Biochemist: The target is an OST-HTH/LOTUS domain-containing protein from Frankiaceae, and the sequence here may be only one domain of it. The binder is an antibody Fv, numbered sequentially along each chain.

Target: MPSPDADTPQVAVAAPPKKRKKAKTTPVAPPTRATTAELRADTALVSRLREAVMANVGPDGWTHLSAVGSAIRKHPAVVLKTYGYSRLKDLMVATDLFELQRNGSGTSGPVHARVK

Starting Fv, heavy then light variable domain: VH: DVQLQESGPSLVKPSQTLSLTCSVTGDSITNGQWSWIRKFPGNRLEYMGYVNSSGYIYYNPSLKSRISITRDTSKNQYYLDLNSVTTEDTATYYCANLDKGYWGQGTLVTVSA VL: DIVLTQSPATLSVTPGNSVSLSCRASQSVNEALHWYQQKSHESPRLLIKYVNELMSGIPSRFSGSGSGTDFTLSINSVETEDFGMYFCQQLRQLPWTFGGGTKLEIK

A model of the two together, with the target as the first chain:
Amino acid sequence: MPSPDADTPQVAVAAPPKKRKKAKTTPVAPPTRATTAELRADTALVSRLREAVMANVGPDGWTHLSAVGSAIRKHPAVVLKTYGYSRLKDLMVATDLFELQRNGSGTSGPVHARVK
Amino acid sequence: DVQLQESGPSLVKPSQTLSLTCSVTGDSITNGQWSWIRKFPGNRLEYMGYVNSSGYIYYNPSLKSRISITRDTSKNQYYLDLNSVTTEDTATYYCANLDKGYWGQGTLVTVSA
Amino acid sequence: DIVLTQSPATLSVTPGNSVSLSCRASQSVNEALHWYQQKSHESPRLLIKYVNELMSGIPSRFSGSGSGTDFTLSINSVETEDFGMYFCQQLRQLPWTFGGGTKLEIK
């Protein structure tokens, strides 16, 4: 069953509490998107994404993004908002470790991925 | 720990169907990509095909319509059928989950009259 | 199909010395390349995923490098348990393909 929803039911990481004596911290702004370098350095994230793609490769060599979404919601869940992303597609593009396209041709339709 | 074990006949006659079973313990075959690979005399490895976690199946075009891969999730097993074999199909056959690095021990199948 | 050409076919080395094994692809595989070790009468053992990511339990004397079409497996200070066959495998394009192997043997 495909799950195209890449930007919900993730547990949001709460901003740090303000009760820090106000020494030098500001309220945490909405998370800035993690950079490509930061994403690639998170070896657990990279491993989970690659495993999800490879476990669900279809006969044409591409993986439905909904299958990746379903796989990363299993324990331990990947929480996109921890990285500053609301959609799985955008996170995966930002890693620069995957090719993404619609229906393998860039037309309308579900998004697919494969390892670069 | 995950274990994969191939089983089936070690000798098959030309023109018959080679049939193998991979029994998986320690992980569900509905989780991951489950492959068949063979190693010919002379150490050449050939990727034959897979069944993935959703039940989709891929066959190497080099095997055309001779190959069939199926699974039985209630037994946690998946299967290889290779039709119309010749002596050139003599090889050690492995089941594997390549991404996780799980391999069966391999089973030598000899195709001979 | 993407052809992977491994060289040399056989590499003789005295334990303690270092070696490099080459894998060249007929077209770019980006970083979708794995390395395996296979000893006599054993199944292949995954050493390295995606060019340079060592699998758990693999000694740090093993390392990988390269991208695109030219890849190297390096073994720093070869030990006696390292002798055997080494294969590269690409995961860029189905069917997945393997190199012809390099046999690492004692000099």

Where on the target does it sit?

Structural biologist: On a helix that carries R50, M54, A55 and N56 and runs into a loop, V57 to D60. Strand residues G61, E99, R114 and V115 lie alongside, with K116 just beyond. M54, A55, V57, P59 and V115 are apolar; R50, E99, R114 and K116 bring charge. Both the structures and the verdicts on binding are a model's predictions, not measurements.

Biochemist: What holds the starting antibody there?

Structural biologist: In the heavy chain, Q33, Y50, N52 and S53 hydrogen-bond along M54 to G58, Y56 and Y58 lie against P59, and D99 touches M54. In the light chain, Y50 covers the target's R50, E53 pairs with that arginine, and R92 pairs with E99.

Biochemist: Take heavy S54L/D99F with light E53T, in CDR-H2, CDR-H3 and CDR-L2. Does the variant retain, exceed or fall short of the parent's binding?

Structural biologist: It falls far short, by prediction. In the parent, S54 only grazes N56, D99 rests on M54, and light E53 forms a salt bridge with the target's R50. The variant has no placement the model trusts, so its new contacts can't be read. Threonine has no charge to offer R50, which may be part of the cost. The parent stays.

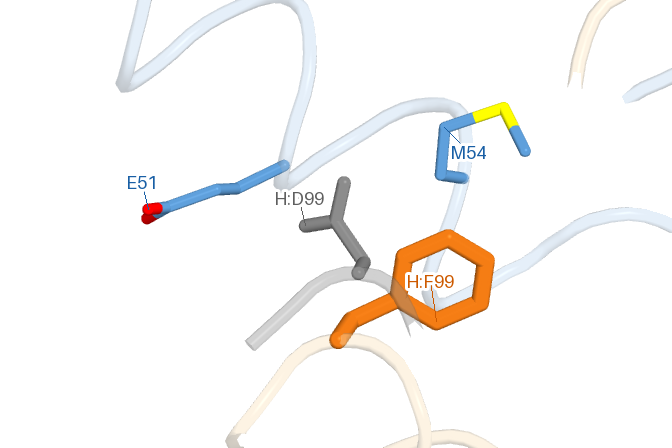
Close-up of heavy D99F near target E51 and M54, with the old side chain gray, the new one orange and the target blue. Dashes in these pictures mark polar contacts in a single prediction; the text counts only contacts that most of the models share.

Biochemist: Is binding better after light A32L/E53T, in CDR-L1 and CDR-L2, or not?

Structural biologist: Not better; the model ranks it worse. L32 does settle on V115, where A32 had little contact, but T53 loses the salt bridge to R50. Elsewhere, heavy Y50 comes off V57 and heavy S53 loses its hydrogen bonds to A55. Light L91 reaching M54 and heavy N31 bonding to K74 apparently don't make up for that. The parent stays.

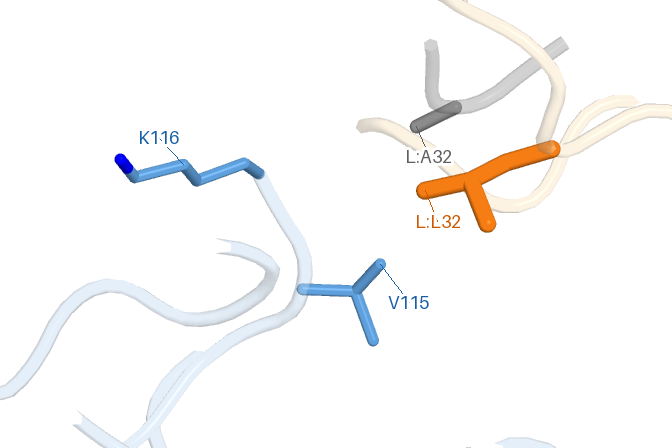
Close-up of light A32L with target V115 and K116.

Biochemist: Does heavy Q33K with light A32Y make this a weaker binder? One is in CDR-H1, the other in CDR-L1.

Structural biologist: Yes, much weaker, as modelled. Q33's side chain hydrogen-bonds to the backbone of M54, while A32 sits lightly by V115 and K116. With both changed, the model can't settle on a pose. Lysine's charge may sit poorly near the apolar M54 and A55, though the tyrosine could equally be to blame. The parent is unchanged.

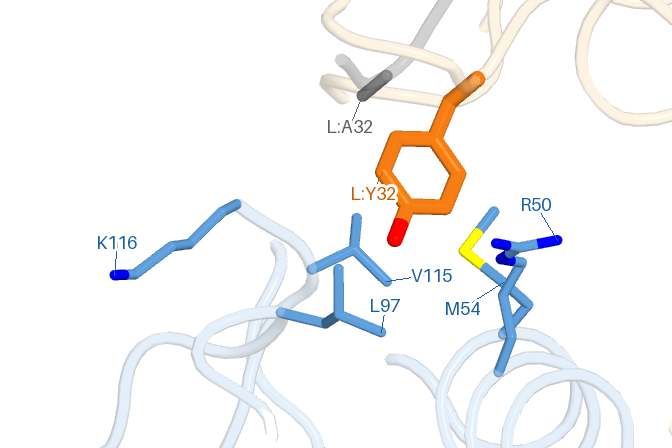
Close-up of light A32Y with target R50, M54, L97, V115 and K116.

Biochemist: Would you keep or drop heavy Y50H/S53E with light Y50R, all in the second CDRs?

Structural biologist: Drop it; predicted binding suffers badly. The parent's heavy Y50 bonds to the backbone of V57 and G58 and covers V57, S53 bonds to A55 and N56, and light Y50 lies on the target's R50. No reliable pose replaces these. An arginine facing R50 would set like charges together, a plausible part of the loss, but the three mutations can't be separated.

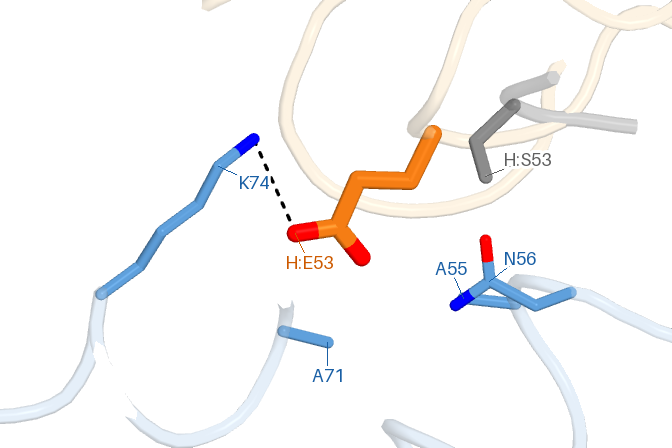
Close-up of heavy S53E with target A55, N56, A71 and K74.

Biochemist: Is heavy S53N/D99F, in CDR-H2 and CDR-H3, likely to hurt the interaction?

Structural biologist: Yes, the model expects weaker binding. N53 keeps a hydrogen bond to N56 but loses both of serine's bonds to A55, one from its backbone and one from its side chain. F99 still rests on M54, as D99 does. Light L94 also leaves G61. The lost hold on A55 is the likeliest reason, and the parent stays.

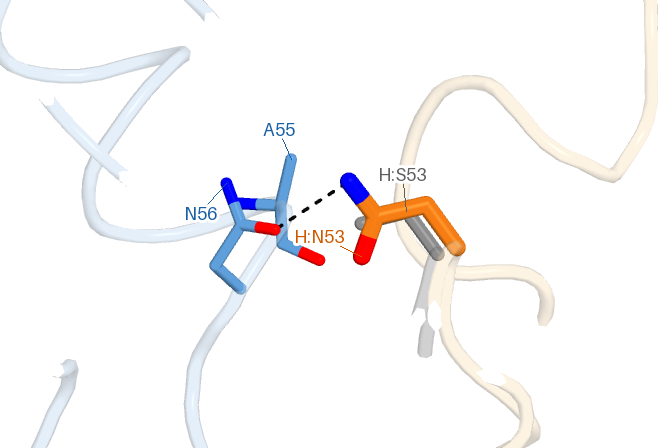
Close-up of heavy S53N with target A55 and N56.

Biochemist: Now heavy I29D/S54L/D99F, the first in CDR-H1. Does it retain, exceed or fall short of the parent's binding?

Structural biologist: It exceeds it, by prediction, and becomes the new parent. L54 now lies on N56, and F99 covers both M54 and A55, where D99 meets only M54. Residue 29 has no lasting target contact before or after. S53 gives up its bonds to A55 and N56 in this model, so the added apolar surface presumably outweighs them. The credit belongs to the set: S54L/D99F does badly alongside light E53T.

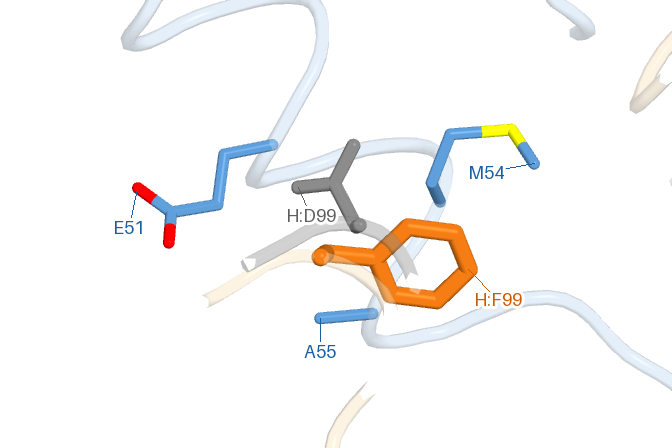
Close-up of heavy D99F with target E51, M54 and A55.

Biochemist: On that parent, is binding better after heavy Y56G/Y58N in CDR-H2, or not?

Structural biologist: Not better; it's predicted to be far worse. Y56 lies over G58 and P59, and Y58 also covers P59. Glycine and asparagine remove both aromatic rings, and the model no longer finds a dependable pose. Losing that surface against the proline is a reasonable explanation. The parent holds.

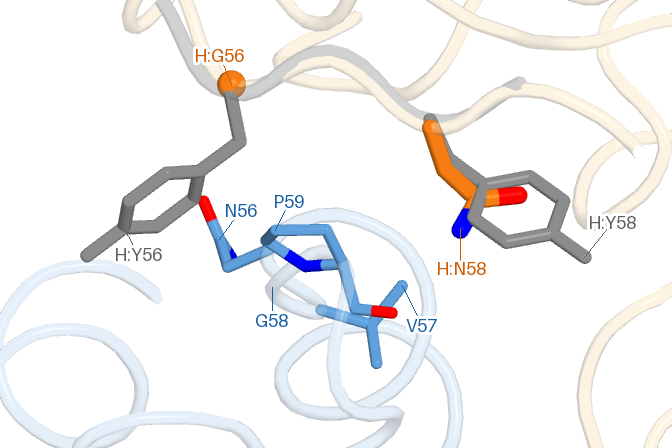
Close-up of heavy Y56G/Y58N, laid onto the earlier design's pose, with target N56, V57, G58 and P59.

Biochemist: Does heavy Q33H/Y50H/F99L, across the three heavy CDRs, make a weaker binder?

Structural biologist: Yes, weaker in the model. H33 still touches A55 but loses the bond to M54's backbone. H50 loses all of tyrosine's contacts with V57 and G58. L99 keeps M54 and A55, so the contacts show no fault there. Histidine is smaller and more polar than tyrosine, which may suit V57 poorly. The parent stays.

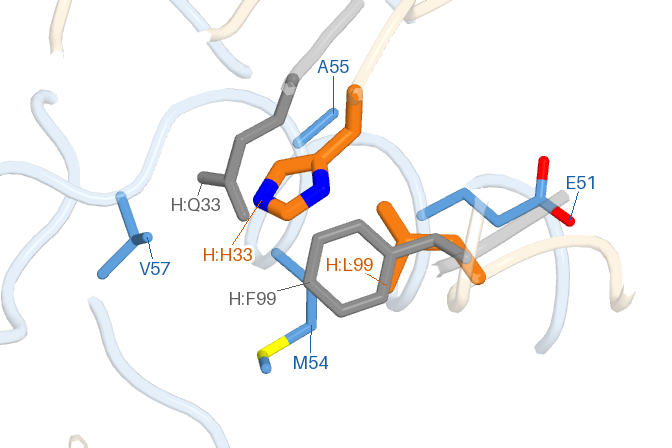
Close-up of heavy F99L and Q33H with target E51, M54, A55 and V57.

Biochemist: Would you keep or drop heavy Y56S/K100R, in CDR-H2 and CDR-H3?

Structural biologist: Drop it; the prediction is worse binding. S56 only skims V57 and P59, where tyrosine covers G58 and P59. R100 keeps lysine's salt bridge to E51 but loses the closer side-chain packing. Serine is too small to replace the ring, probably the larger loss. The parent carries on.

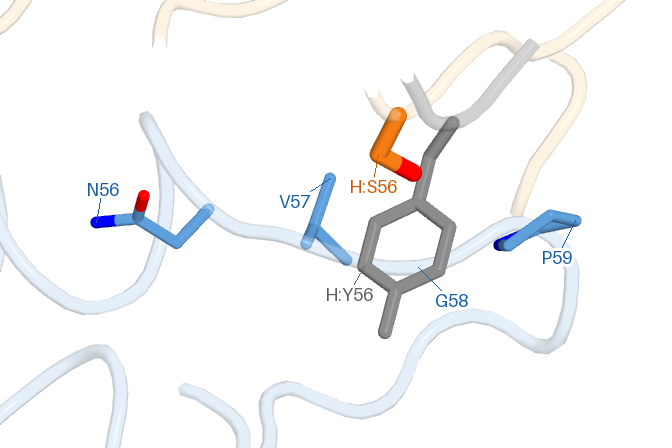
Close-up of heavy Y56S with target N56, V57, G58 and P59.

Biochemist: Is heavy L54F with light Y50K, both in second CDRs, likely to hurt the interaction?

Structural biologist: Yes, severely, according to the model. The parent's L54 sits on N56, and its light Y50 covers the target's R50. The variant gives no pose worth reading. Lysine swaps an aromatic surface for a positive charge beside an arginine, a likely problem, but L54F may contribute. The parent stays.

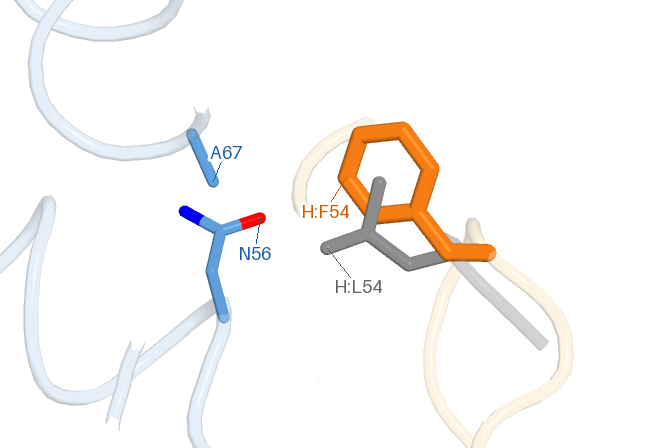
Close-up of heavy L54F, laid onto the earlier design's pose, with target N56 and A67.

Biochemist: Put threonine there instead: heavy L54F with light Y50T. Does it retain, exceed or fall short of the parent's binding?

Structural biologist: It falls far short in the predictions. Again the interface can't be modelled with confidence, so the parent's contacts on N56 and R50 have no readable successors. Threonine brings no like charge, so repulsion can't be the whole story. Losing the tyrosine ring fits both variants, and so does a poor fit for F54. The parent remains.

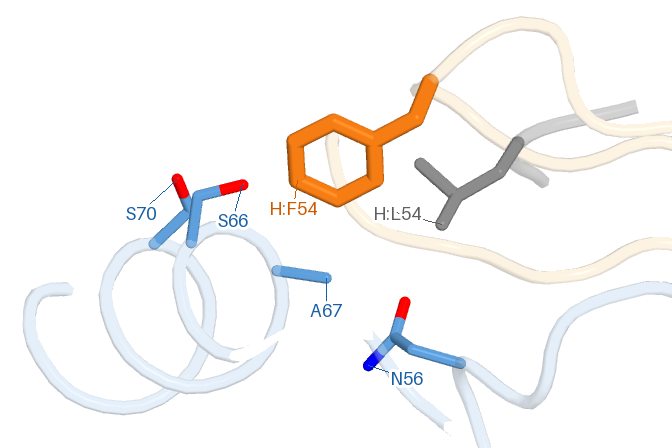
Close-up of heavy L54F with target N56, S66, A67 and S70.

Biochemist: Is binding better after heavy Y56F with light L91R, in CDR-H2 and CDR-L3, or not?

Structural biologist: Not better; it's far worse as computed. Y56F keeps the ring that faces G58 and P59 and removes only a hydroxyl. L91R replaces an apolar side chain on M54 with a charged one, which looks the more disruptive mutation. That's an inference, because the model has no trustworthy pose and the two weren't separated. The parent is unchanged.

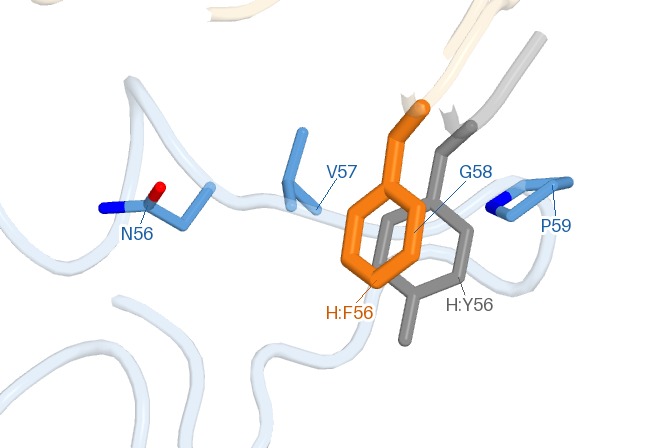
Close-up of heavy Y56F with target N56, V57, G58 and P59.

Biochemist: Does heavy L54Q/F99Y with light L94V make a weaker binder? The light-chain residue is in CDR-L3.

Structural biologist: Yes, much weaker by prediction. Q54 trades leucine's packing for a hydrogen bond to N56, and V94 actually gains contact with G61. But Y99 moves to R50 and E51, leaving M54 and A55. Tyrosine is more polar than phenylalanine, which may favor that shift off the apolar patch. Heavy Y56 also leaves P59. The parent stays.

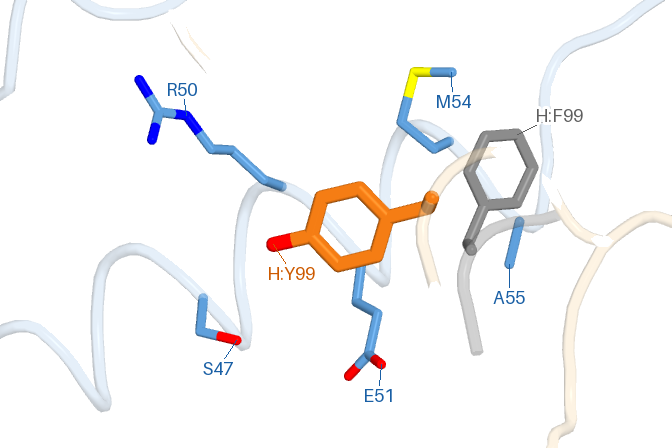
Close-up of heavy F99Y with target S47, R50, E51, M54 and A55.

Biochemist: Would you keep or drop heavy Y50F with light E53T, both in second CDRs?

Structural biologist: Keep it; predicted binding improves, and this is the new parent. F50 gives up the hydrogen bonds to the backbone of V57 and G58 but stays on V57. By now light E53 only brushes S47 and R50, so T53 has little to lose. Heavy K100 does come off E51. An apolar ring may simply suit V57 better, though the contacts alone don't show a clear gain.

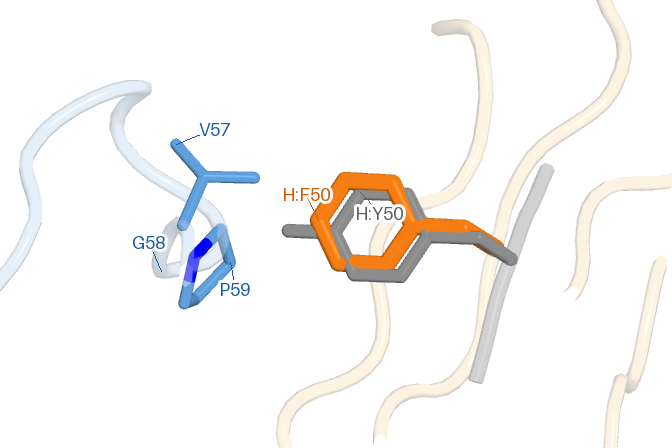
Close-up of heavy Y50F with target V57, G58 and P59.

Biochemist: Is heavy Q33L with light L91F, in CDR-H1 and CDR-L3, likely to hurt the interaction?

Structural biologist: No, it should help, by prediction, so it's the parent from here. L33 loses glutamine's bond to the backbone of M54 but covers V57 as well as A55. F91 spans M54 and V115, where leucine meets only M54. Heavy Y56 leaves G58 and P59, and light E31 loses its salt bridge to R50. More apolar contact probably pays for those losses, with the credit shared.

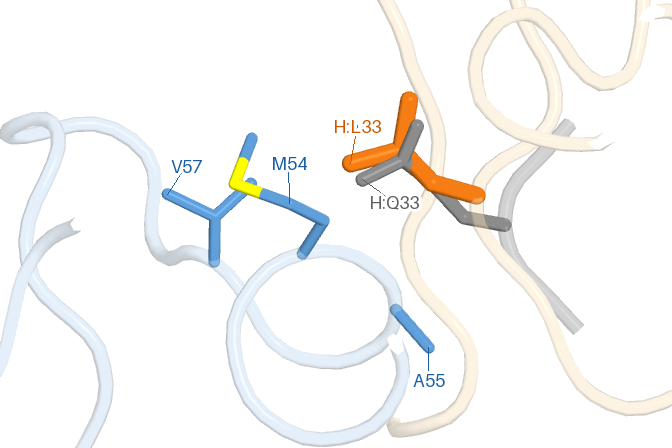
Close-up of heavy Q33L with target M54, A55 and V57.

Biochemist: Now heavy L33Q/I57W/F99I, with residue 57 in CDR-H2. Does it retain, exceed or fall short of the parent's binding?

Structural biologist: It falls short in the model. Q33 regains the bond to M54's backbone but leaves V57. W57 touches P59 as lightly as isoleucine does, and I99 reaches E51, M54 and A55. Heavy F50 loses G58, and N52 loses contact with N56. Glutamine's polarity may suit V57 less well, but the contacts don't settle which mutation matters. The parent stays.

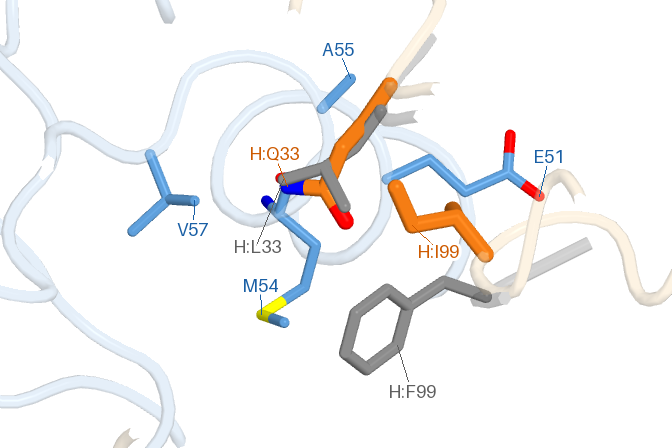
Close-up of heavy L33Q and F99I with target E51, M54, A55 and V57.

Biochemist: Is binding better after heavy S53F/Y58F with light E31A, in CDR-H2 and CDR-L1, or not?

Structural biologist: Not better; it's predicted to be far worse. In this parent S53 again bonds to A55 and N56, and F53 replaces all of that with a light touch. F58 stays on P59, and A31 gains a backbone hydrogen bond with K116. Phenylalanine's side chain can't hydrogen-bond as serine's does, so position 53 is the likeliest source of the loss. The parent holds.

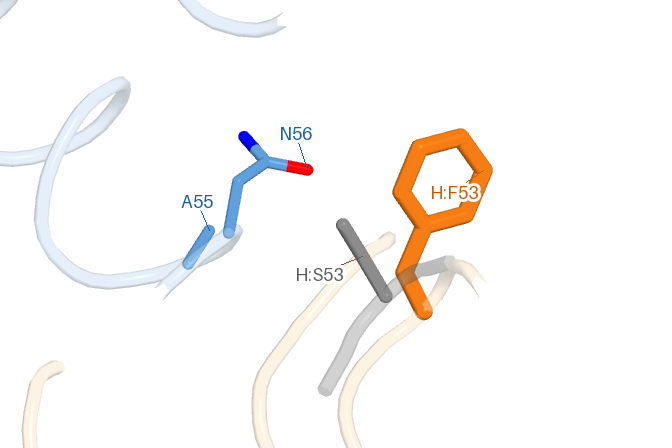
Close-up of heavy S53F with target A55 and N56.

Biochemist: Does heavy G32F with light F91W, in CDR-H1 and CDR-L3, make a weaker binder?

Structural biologist: Yes, weaker as modelled. F32 meets A55 no more firmly than glycine does. W91 stays on M54 but loses V115, and heavy L33 comes off V57. The bulkier tryptophan may fit less well between M54 and V115, though G32F could share the blame. The parent stays.

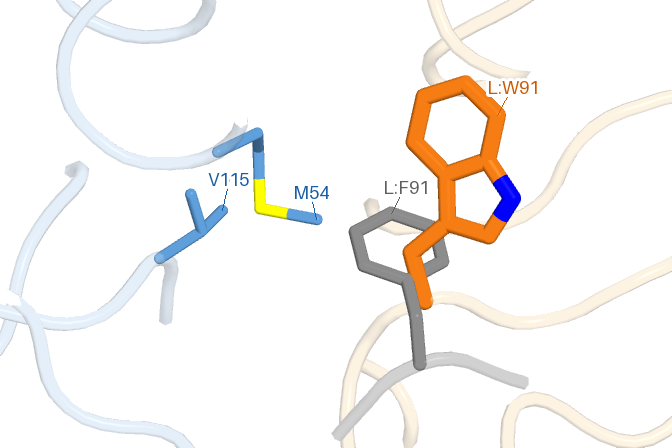
Close-up of light F91W with target M54 and V115.

Biochemist: So which design stands as the best?

Structural biologist: The parent that gained heavy Q33L and light L91F. It carries heavy I29D, Q33L, Y50F, S54L and D99F with light E53T and L91F, and its predicted binding is far better than the starting antibody's.

Best design, heavy then light variable domain: VH: DVQLQESGPSLVKPSQTLSLTCSVTGDSDTNGLWSWIRKFPGNRLEYMGFVNSLGYIYYNPSLKSRISITRDTSKNQYYLDLNSVTTEDTATYYCANLFKGYWGQGTLVTVSA VL: DIVLTQSPATLSVTPGNSVSLSCRASQSVNEALHWYQQKSHESPRLLIKYVNTLMSGIPSRFSGSGSGTDFTLSINSVETEDFGMYFCQQFRQLPWTFGGGTKLEIK

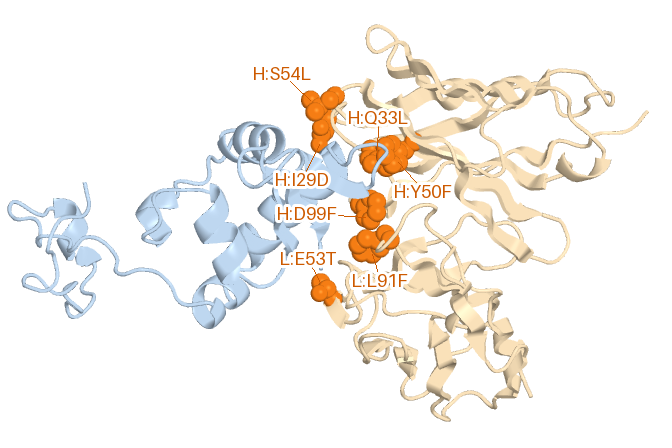
The whole final complex, with the target pale blue, the binder pale orange and the side chains that differ from the start as orange spheres.

Biochemist: What does this target want from a binder?

Structural biologist: The predictions favor an apolar center. Heavy L33, F50 and F99 with light F91 and W96 cover M54, A55, V57 and V115. Histidine at heavy 50 and arginine at light 91 appear only in losing variants, as do lysine and histidine at heavy 33.

Biochemist: And around that center?

Structural biologist: Keep a small, hydrogen-bonding serine at heavy 53, since asparagine, glutamate and phenylalanine all come with losses. N52 bonds to the backbone of N56 and V57. At heavy 54, leucine is favored over phenylalanine or glutamine. Y58 covers P59. Y56 looks worth keeping too, though it isn't a main contact in the final model. In the light chain, keep Y50 on the target's R50, because arginine, lysine and threonine all sit in badly losing variants. R92, never varied, pairs with E99.

Biochemist: How firm is any of this?

Structural biologist: Every variant combines mutations, so no single one is proven even within the model. Light E53T shows why that matters: it appears in losing and winning sets alike. What the predictions favor is apolar side chains over M54 to V57, hydrogen bonds at the helix end, an aromatic ring on R50, and no stray charge in the middle.